# Mutations in an antibody Fv against a Burkholderiales DUF3223 protein

A tyrosine, set beside a glutamate in a short loop between two strands, marked the site addressed on the DUF3223 domain-containing protein from Burkholderiales.

Target sequence: MTISVDVGEVRFSSKTELTSYLRNLIANYPIGSQVSAADRGFLLRLFDFHPDATRKFSGGITDIEVRLDEYGNKRFHLLRPDGSNEEISWTKCVGNAKAAR

Starting Fv: VH: EVQLQESGPSLVKPSQTLSLTCSVTGDSVTSGLWSWIRKFPGNKLEYMGYIFDDGSTNYHPSLKSRISITRDTSKNQYYLQLNSVTTEDTATYYCARALGAYWGQGTSVTVSS VL: DIVLTQSPATLSVTPGDSVSLSCRASQSIRSNFHWYQQKSHESPRLLIKYATTRMSGIPSRFSGSGSGTDFTLSINSVETEDFGMYFCQQPGLDQVTFGGGTKLEIK

A model of the two together, with the target as the first chain:
Amino acid sequence: MTISVDVGEVRFSSKTELTSYLRNLIANYPIGSQVSAADRGFLLRLFDFHPDATRKFSGGITDIEVRLDEYGNKRFHLLRPDGSNEEISWTKCVGNAKAAR
Amino acid sequence: EVQLQESGPSLVKPSQTLSLTCSVTGDSVTSGLWSWIRKFPGNKLEYMGYIFDDGSTNYHPSLKSRISITRDTSKNQYYLQLNSVTTEDTATYYCARALGAYWGQGTSVTVSS
Amino acid sequence: DIVLTQSPATLSVTPGDSVSLSCRASQSIRSNFHWYQQKSHESPRLLIKYATTRMSGIPSRFSGSGSGTDFTLSINSVETEDFGMYFCQQPGLDQVTFGGGTKLEIK
Repeated sequence: MTISVDVGEVRFSSKTELTSYLRNLIANYPIGSQVSAADRGFLLRLFDFHPDATRKFSGGITDIEVRLDEYGNKRFHLLRPDGSNEEISWTKCVGNAKAAR
Repeated sequence: EVQLQESGPSLVKPSQTLSLTCSVTGDSVTSGLWSWIRKFPGNKLEYMGYIFDDGSTNYHPSLKSRISITRDTSKNQYYLQLNSVTTEDTATYYCARALGAYWGQGTSVTVSS
Repeated sequence: DIVLTQSPATLSVTPGDSVSLSCRASQSIRSNFHWYQQKSHESPRLLIKYATTRMSGIPSRFSGSGSGTDFTLSINSVETEDFGMYFCQQPGLDQVTFGGGTKLEIK
């Protein structure tokens, strides 16, 4: 069954469409780069779906950076004001996304 | 567990093409990022380039005119070709998962007439 | 081009000593920075990722610190197995670079 998903004001007709969008989005960022302001706004709305969002956003977020994990996959990292960072899985966000009304 | 093993010639003549193979077990070469790194005499490491899961490549700018990284997914191998070698290409060559999270054992290559 | 400068080139120490290895970047790389160890006759291995995160299986006597341009690898109470080469790396926006290495050797 295909469900629509809203990420902020952007509607995706299915989780498959959202997944394809996110794969392309992260693929276009160089390793170590910060995301654009527009993509940051969109991604923060996506990340609200993460099952651990409350903890991961604790302490505030200054930016989002693309990093390479030890397996060679690009991952988003939340940058914090104190200089710390934390990985956040966009795949888990898509998996936990609620159907649009 | 991922294992990487380099193979290829230990001696190559100047102006020839150096061709190395990395055989991968424990994961697919279509998953993640797979790279080549070399270590010169005197312990200087140089990152050469990588092949990503979609087959796209990224090369060190100083090598881009003569480097090629390719793969064969049916053999679960990826390859380094370095054209027009000189004695300055003498090094130990490593294949690596990602940017160096897991390394092969290395293969020593001497470029000499 | 981001240049990583490691110092000193060689550290001669007795087991039990505590040491610090320095790596300086030519421009800010925030925490996009790794430390590698290569023992004699072995391949390099990743010790510390993103300046401060110790890899699984790496002894707690190893720690990383720093951000921006100045990075330090600390080894508390060096053991005989720790002797070898240490390299810093930045995995970079457009290119990956390594530092020149620090040799940790027995005095």

Structures and outcomes alike were computed rather than measured, each binding verdict resting on a predicted interface. Numbering was sequential along each chain. Each mutant was compared with the baseline, the best design up to that point.

## Heavy-chain L33D

Heavy-chain Leu33, in CDR-H1, lay against target Leu68 and Gly72. Bearing the L33D substitution, the Fv was predicted to bind far less strongly, and leucine was retained. No reliable pose emerged, probably because a carboxylate was costly to bury against this nonpolar patch.

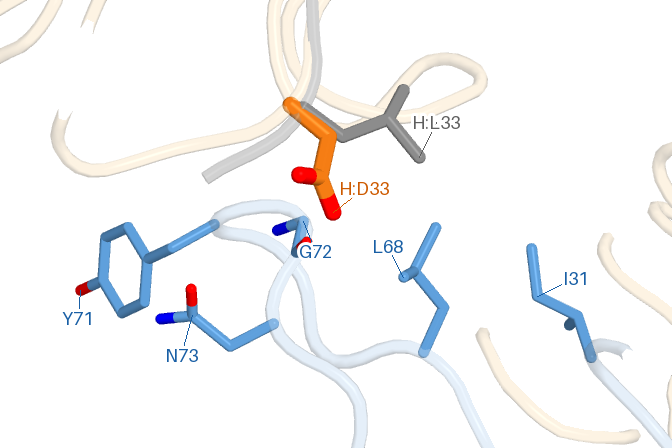
Heavy-chain L33D laid onto the earlier pose near target Leu68 and Gly72, with the old side chain gray, the new one orange and target residues blue. The close-ups each come from a single predicted structure, whose polar contacts are dashed; a bond that most other predictions lack is treated as absent in the text.

## Heavy-chain R97V

Heavy-chain Arg97, in CDR-H3, rested on target Tyr71 and hydrogen-bonded to its backbone. The computed effect of R97V on binding was negative, so arginine stayed. The complex could not be modelled with confidence; valine presumably lacked both the reach and the hydrogen-bond donors to engage this loop.

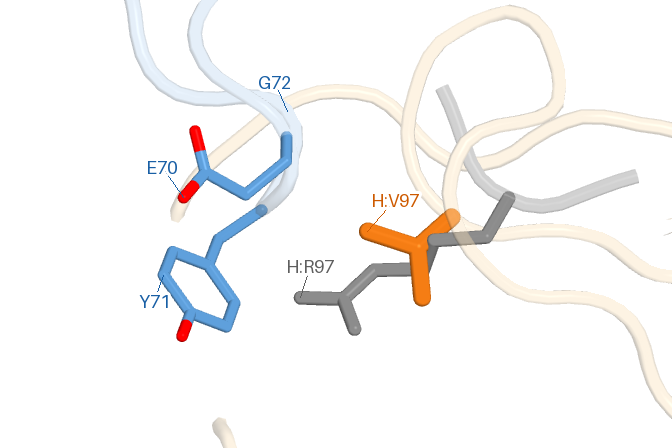
Heavy-chain R97V beside target Glu70, Tyr71 and Gly72.

## Light-chain L93Y

Light-chain Leu93, in CDR-L3, contacted target Ile31. Benchmarked against the baseline, the L93Y mutant ranked higher for predicted binding and was carried forward. Tyr93 formed a backbone-to-backbone hydrogen bond with target Ile31, suggesting that the gain lay in how the loop sat more than in the aromatic ring itself.

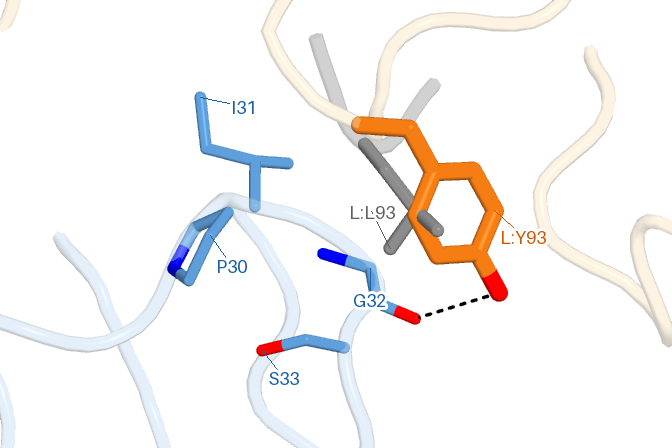
Light-chain L93Y beside target Pro30 through Ser33.

## Heavy-chain Y50I and F52L, light-chain Y50S

In CDR-H2, heavy-chain Tyr50 grazed target Ile31, and heavy-chain Phe52 grazed target Gly72 and Lys74. Light-chain Tyr50, in CDR-L2, lay against target Arg67 and hydrogen-bonded to the target's Leu68 backbone. In the triple mutant, modelled recognition of the target was far poorer, and the baseline stood. No dependable pose was found. Serine probably could not replace the light-chain tyrosine's contacts, but the mutations were not tested separately.

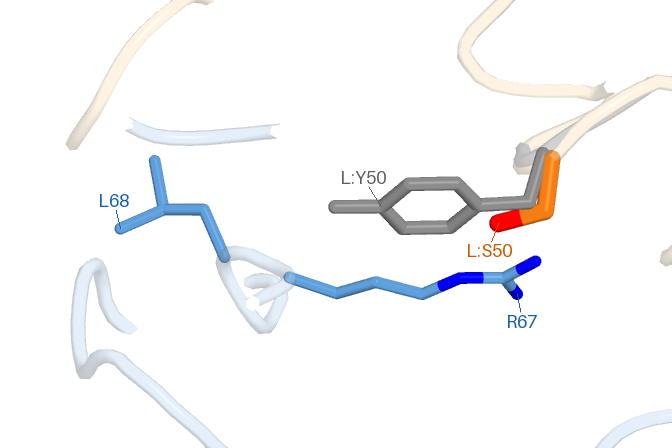
Light-chain Y50S laid onto the earlier pose near target Arg67 and Leu68.

## Heavy-chain F52Y

Heavy-chain Phe52 only skimmed target Gly72 and Lys74. The F52Y mutant was expected to bind more avidly than the baseline, and replaced it. Tyr52 packed against target Ala27 and Lys74 and hydrogen-bonded to the latter's backbone. Closer contact across this helix and strand probably accounted for the gain.

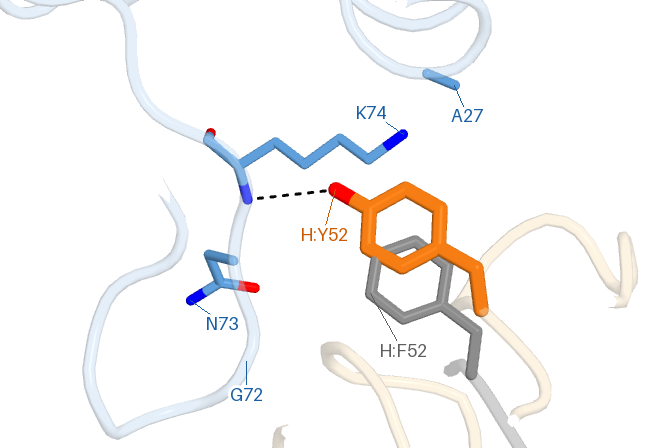
Heavy-chain F52Y beside target Ala27 and Lys74.

## Heavy-chain G32A

Heavy-chain Gly32, in CDR-H1, made glancing contact with target Tyr71, Gly72 and Asn73. Swapped into the baseline, G32A severely impaired predicted binding and was set aside. The mutant had no reliable pose. In this background, the added methyl group may have crowded the target or altered the CDR's shape.

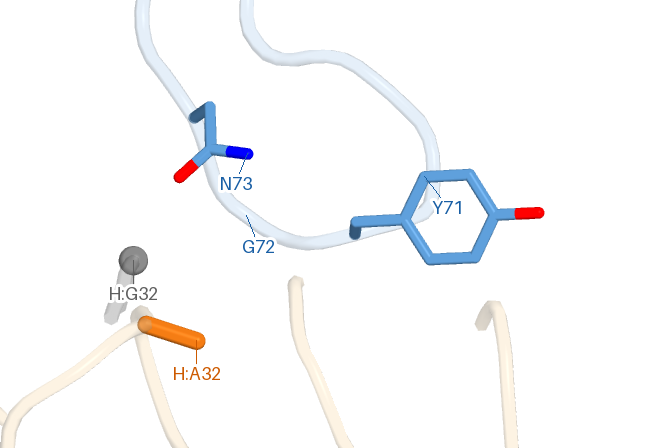
Heavy-chain G32A beside target Tyr71, Gly72 and Asn73.

## Light-chain R30G

Light-chain Arg30, in CDR-L1, engaged the target through a salt bridge to Glu65, packing against Gln34 and a hydrogen bond to the Gly32 backbone. With R30G, the Fv was predicted to bind far more weakly, and arginine was kept. No pose could be trusted. Glycine removed the entire side chain and may also have loosened the loop.

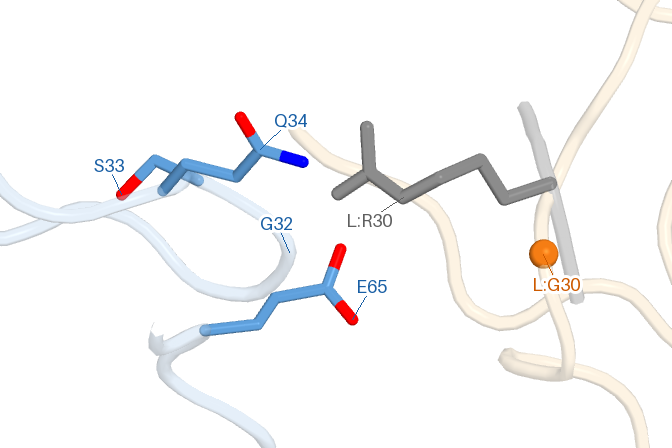
Light-chain R30G beside target Gly32, Gln34 and Glu65.

## Heavy-chain D54W

Heavy-chain Asp54, in CDR-H2, scarcely reached target Ala27. The effect of D54W on modelled binding was neutral, and it was not adopted. Trp54 lay against target Arg23, while light-chain Tyr93 gained contact with target Pro30 but lost a hydrogen bond to the target's Gly32 backbone. Extra packing at the rim apparently brought no net benefit.

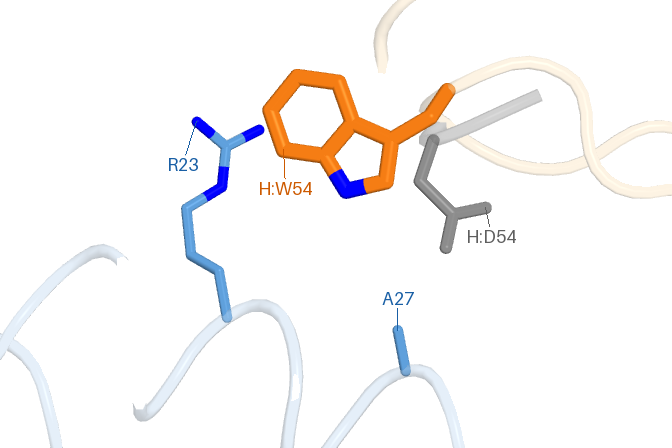
Heavy-chain D54W beside target Arg23 and Ala27.

## Heavy-chain L99Y

Heavy-chain Leu99, in CDR-H3, made a nonpolar contact with target Leu68. Against the baseline, the L99Y mutant ranked far lower for predicted binding and was discarded. It could not be placed confidently on the target. Tyrosine was probably too long or too polar for the space that leucine filled.

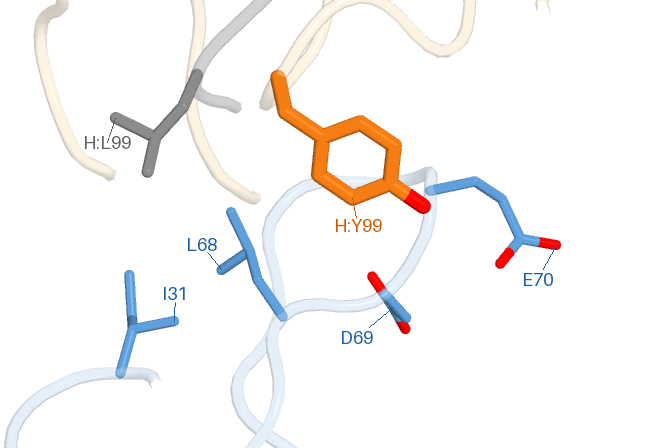
Heavy-chain L99Y beside target Ile31 and Leu68.

## Heavy-chain D53N, light-chain R30G and S31K

Heavy-chain Asp53, in CDR-H2, had no consistent target contact. In CDR-L1, light-chain Arg30 held target Gly32, Gln34 and Glu65, and light-chain Ser31 brushed target Arg67. Computed recognition was far poorer in this mutant, leaving the baseline unchanged. Heavy-chain Asn53 just reached target Asn73, neither new light-chain residue made steady contact, and light-chain Tyr93 lost its bond to the target's Gly32 backbone. The result resembled R30G alone, suggesting that the other mutations did not compensate for it.

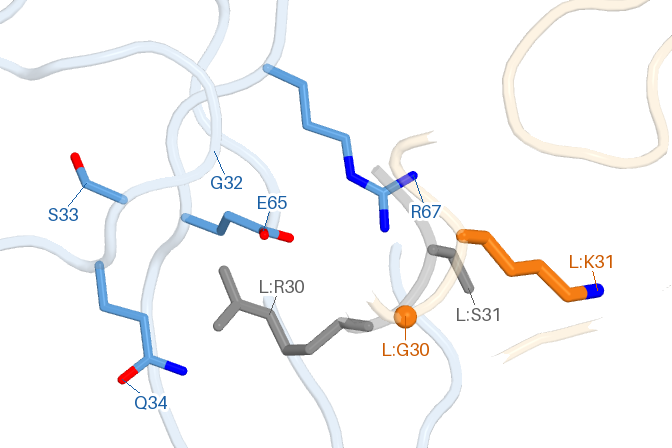
Light-chain R30G and S31K beside target Gln34, Glu65 and Arg67.

## Light-chain G92R

Light-chain Gly92, in CDR-L3, lightly touched target Ile31. The G92R mutant was expected to bind more avidly and became the baseline. Arg92 lay against target Gly32 and hydrogen-bonded to its backbone, while light-chain Arg30 and Tyr93 lost their bonds there and Arg30 left target Gln34. Light-chain Met55, Pro91 and Tyr93 gained packing with target Glu70, Ile31 and Ser33, respectively. The benefit may therefore have come from a wider resettling of the light chain.

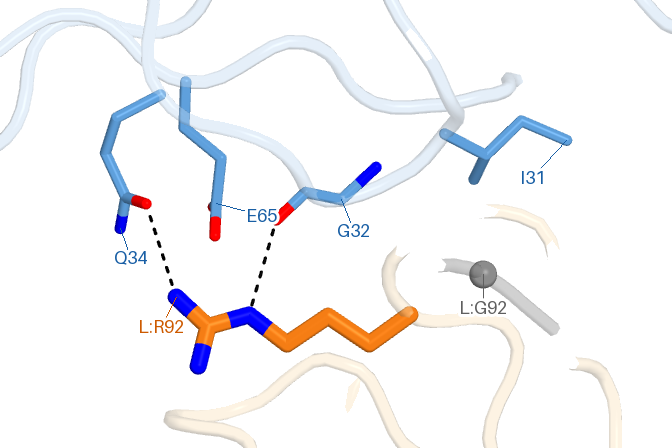
Light-chain G92R beside target Ile31, Gly32 and Glu65.

## Heavy-chain G32A, light-chain P91F and Y93N

Heavy-chain Gly32 skimmed target Tyr71 through Asn73, and light-chain Pro91 rested on target Ile31. Light-chain Tyr93 shared a backbone hydrogen bond with that isoleucine and contacted target Ser33. Introduced together, these mutations boosted predicted binding, and all were carried forward.

Heavy-chain Ala32 packed against target Gly72, light-chain Asn93 extended the backbone pairing to target Gly32, and light-chain Phe91 made only faint contact. Heavy-chain Tyr50 settled onto target Ile31, heavy-chain Arg97 moved its hydrogen bond from the backbone of target Tyr71 to that of Glu70, and light-chain Arg30 replaced Arg92 at target Gly32. Since G32A alone had been strongly unfavorable in an earlier baseline, its effect apparently depended on its surroundings. No single mutation could be credited.

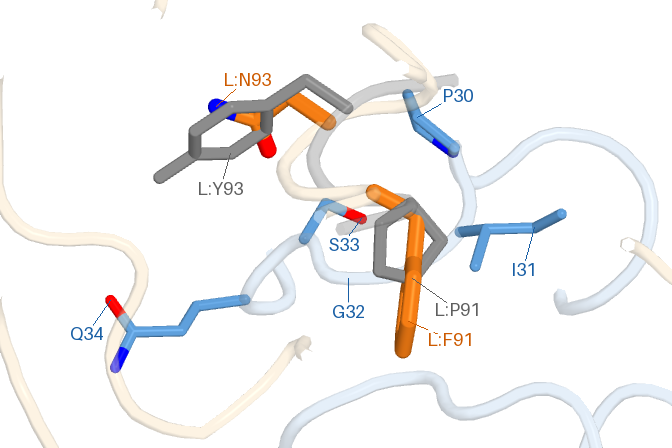
Light-chain Y93N and P91F beside target Pro30 through Gln34.

## Heavy-chain Y52F

Heavy-chain Tyr52 contacted target Ala27 and Lys74 and bonded to the latter's backbone. Bearing Y52F, the Fv was predicted to bind with about the same strength, and tyrosine stayed. Phe52 lost the hydrogen bond but, unlike the earlier phenylalanine, packed against both residues. The ring apparently sufficed in this background.

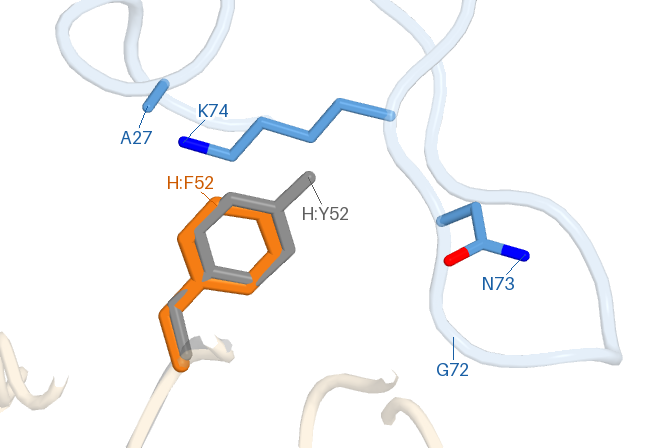
Heavy-chain Y52F beside target Ala27 and Lys74.

## Heavy-chain Y52V

Heavy-chain Y52V replaced the ring spanning target Ala27 and Lys74 with a short, branched side chain. Its computed effect on binding was negative, and it was dropped. Val52 made no steady target contact, although light-chain Asp94 gained packing with target Ile31. Valine was probably too short to bridge the gap.

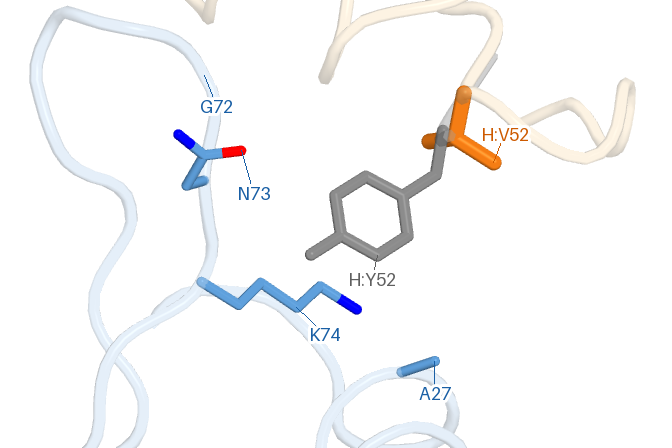
Heavy-chain Y52V beside target Ala27 and Lys74.

## Heavy-chain Y52Q, light-chain R30H and F91V

Heavy-chain Tyr52 engaged target Ala27 and Lys74; light-chain Arg30 held target Gly32, Gln34 and Glu65; and light-chain Phe91 grazed target Ile31 and Gly32. The mutant ranked about equally with the baseline for predicted binding and was not adopted. Heavy-chain Gln52 hydrogen-bonded to target Lys74 and the target's Ala27 backbone. Light-chain Val91 packed against target Ile31, but light-chain His30 only brushed target Gln34 and Glu65, and light-chain Tyr50 lost its packing with target Leu68. Gains may have offset losses, including that of the salt bridge.

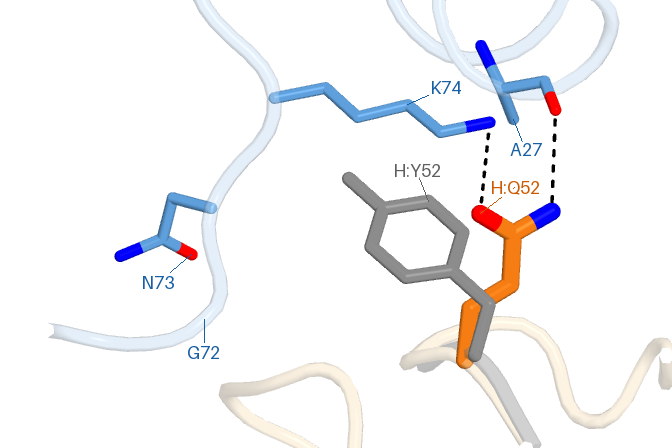
Heavy-chain Y52Q beside target Ala27 and Lys74.

## Heavy-chain A101L

Heavy-chain Ala101, in CDR-H3, sat against target Glu70. Placed in the baseline, A101L greatly impaired modelled binding and was rejected. Leu101 kept that contact and heavy-chain Arg97 regained its bond to the target's Tyr71 backbone. However, heavy-chain Ala32 lost its packing with target Gly72, and heavy-chain Tyr52 lost both its packing with target Ala27 and its bond to target Lys74. The added bulk may have levered the heavy chain out of position.

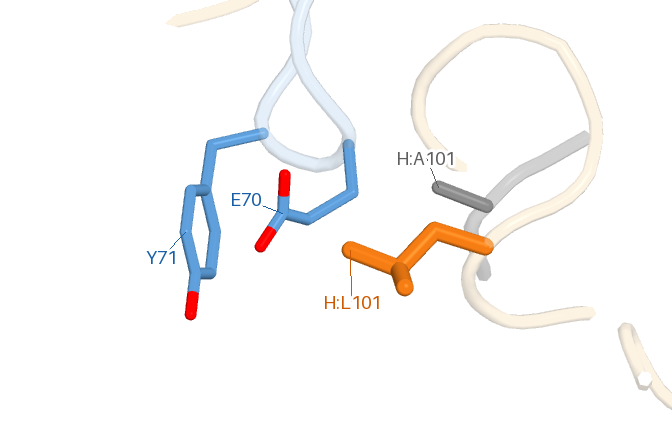
Heavy-chain A101L beside target Glu70 and Tyr71.

## Final design and preferences of the site

The best design carried heavy-chain G32A and F52Y with light-chain P91F, G92R and L93N. It ranked far above the starting Fv for predicted binding, with a confidently modelled interface.

Final Fv: VH: EVQLQESGPSLVKPSQTLSLTCSVTGDSVTSALWSWIRKFPGNKLEYMGYIYDDGSTNYHPSLKSRISITRDTSKNQYYLQLNSVTTEDTATYYCARALGAYWGQGTSVTVSS VL: DIVLTQSPATLSVTPGDSVSLSCRASQSIRSNFHWYQQKSHESPRLLIKYATTRMSGIPSRFSGSGSGTDFTLSINSVETEDFGMYFCQQFRNDQVTFGGGTKLEIK

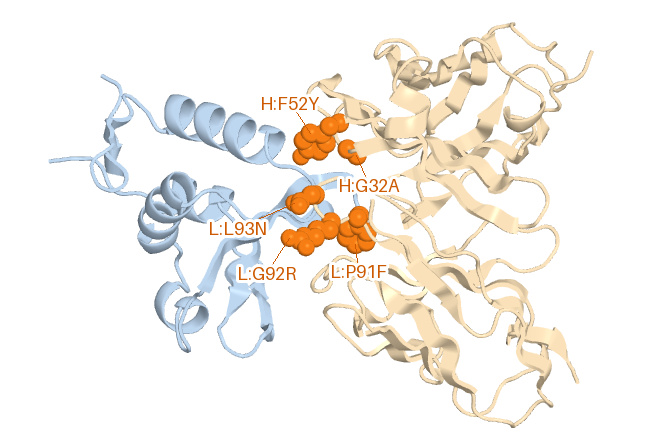
The whole final complex, with the target pale blue, the Fv pale orange and side chains differing from the start as orange spheres.

The predictions favored nonpolar cover for target Leu68 and Ile31, notably from heavy-chain Leu33 and Leu99. Around target Glu70 and Tyr71, they favored a long hydrogen-bond donor at heavy-chain 97 and a small residue at heavy-chain 101, with light-chain Lys49 supplying a salt bridge. Heavy-chain 52 needed to reach target Ala27 and Lys74, using an aromatic ring or, in one combination, glutamine.

The favored light chain paired its CDR-L3 backbone with target Ile31 and Gly32, carried arginine at position 92 and laid its Tyr50 against target Arg67. Light-chain Arg30 complemented target Glu65, although histidine was tolerated alongside other mutations. The predictions argued against glycine at light-chain 30 and, in the heavy chain, against aspartate at 33, valine at 52 or 97, and added bulk at 99 or 101.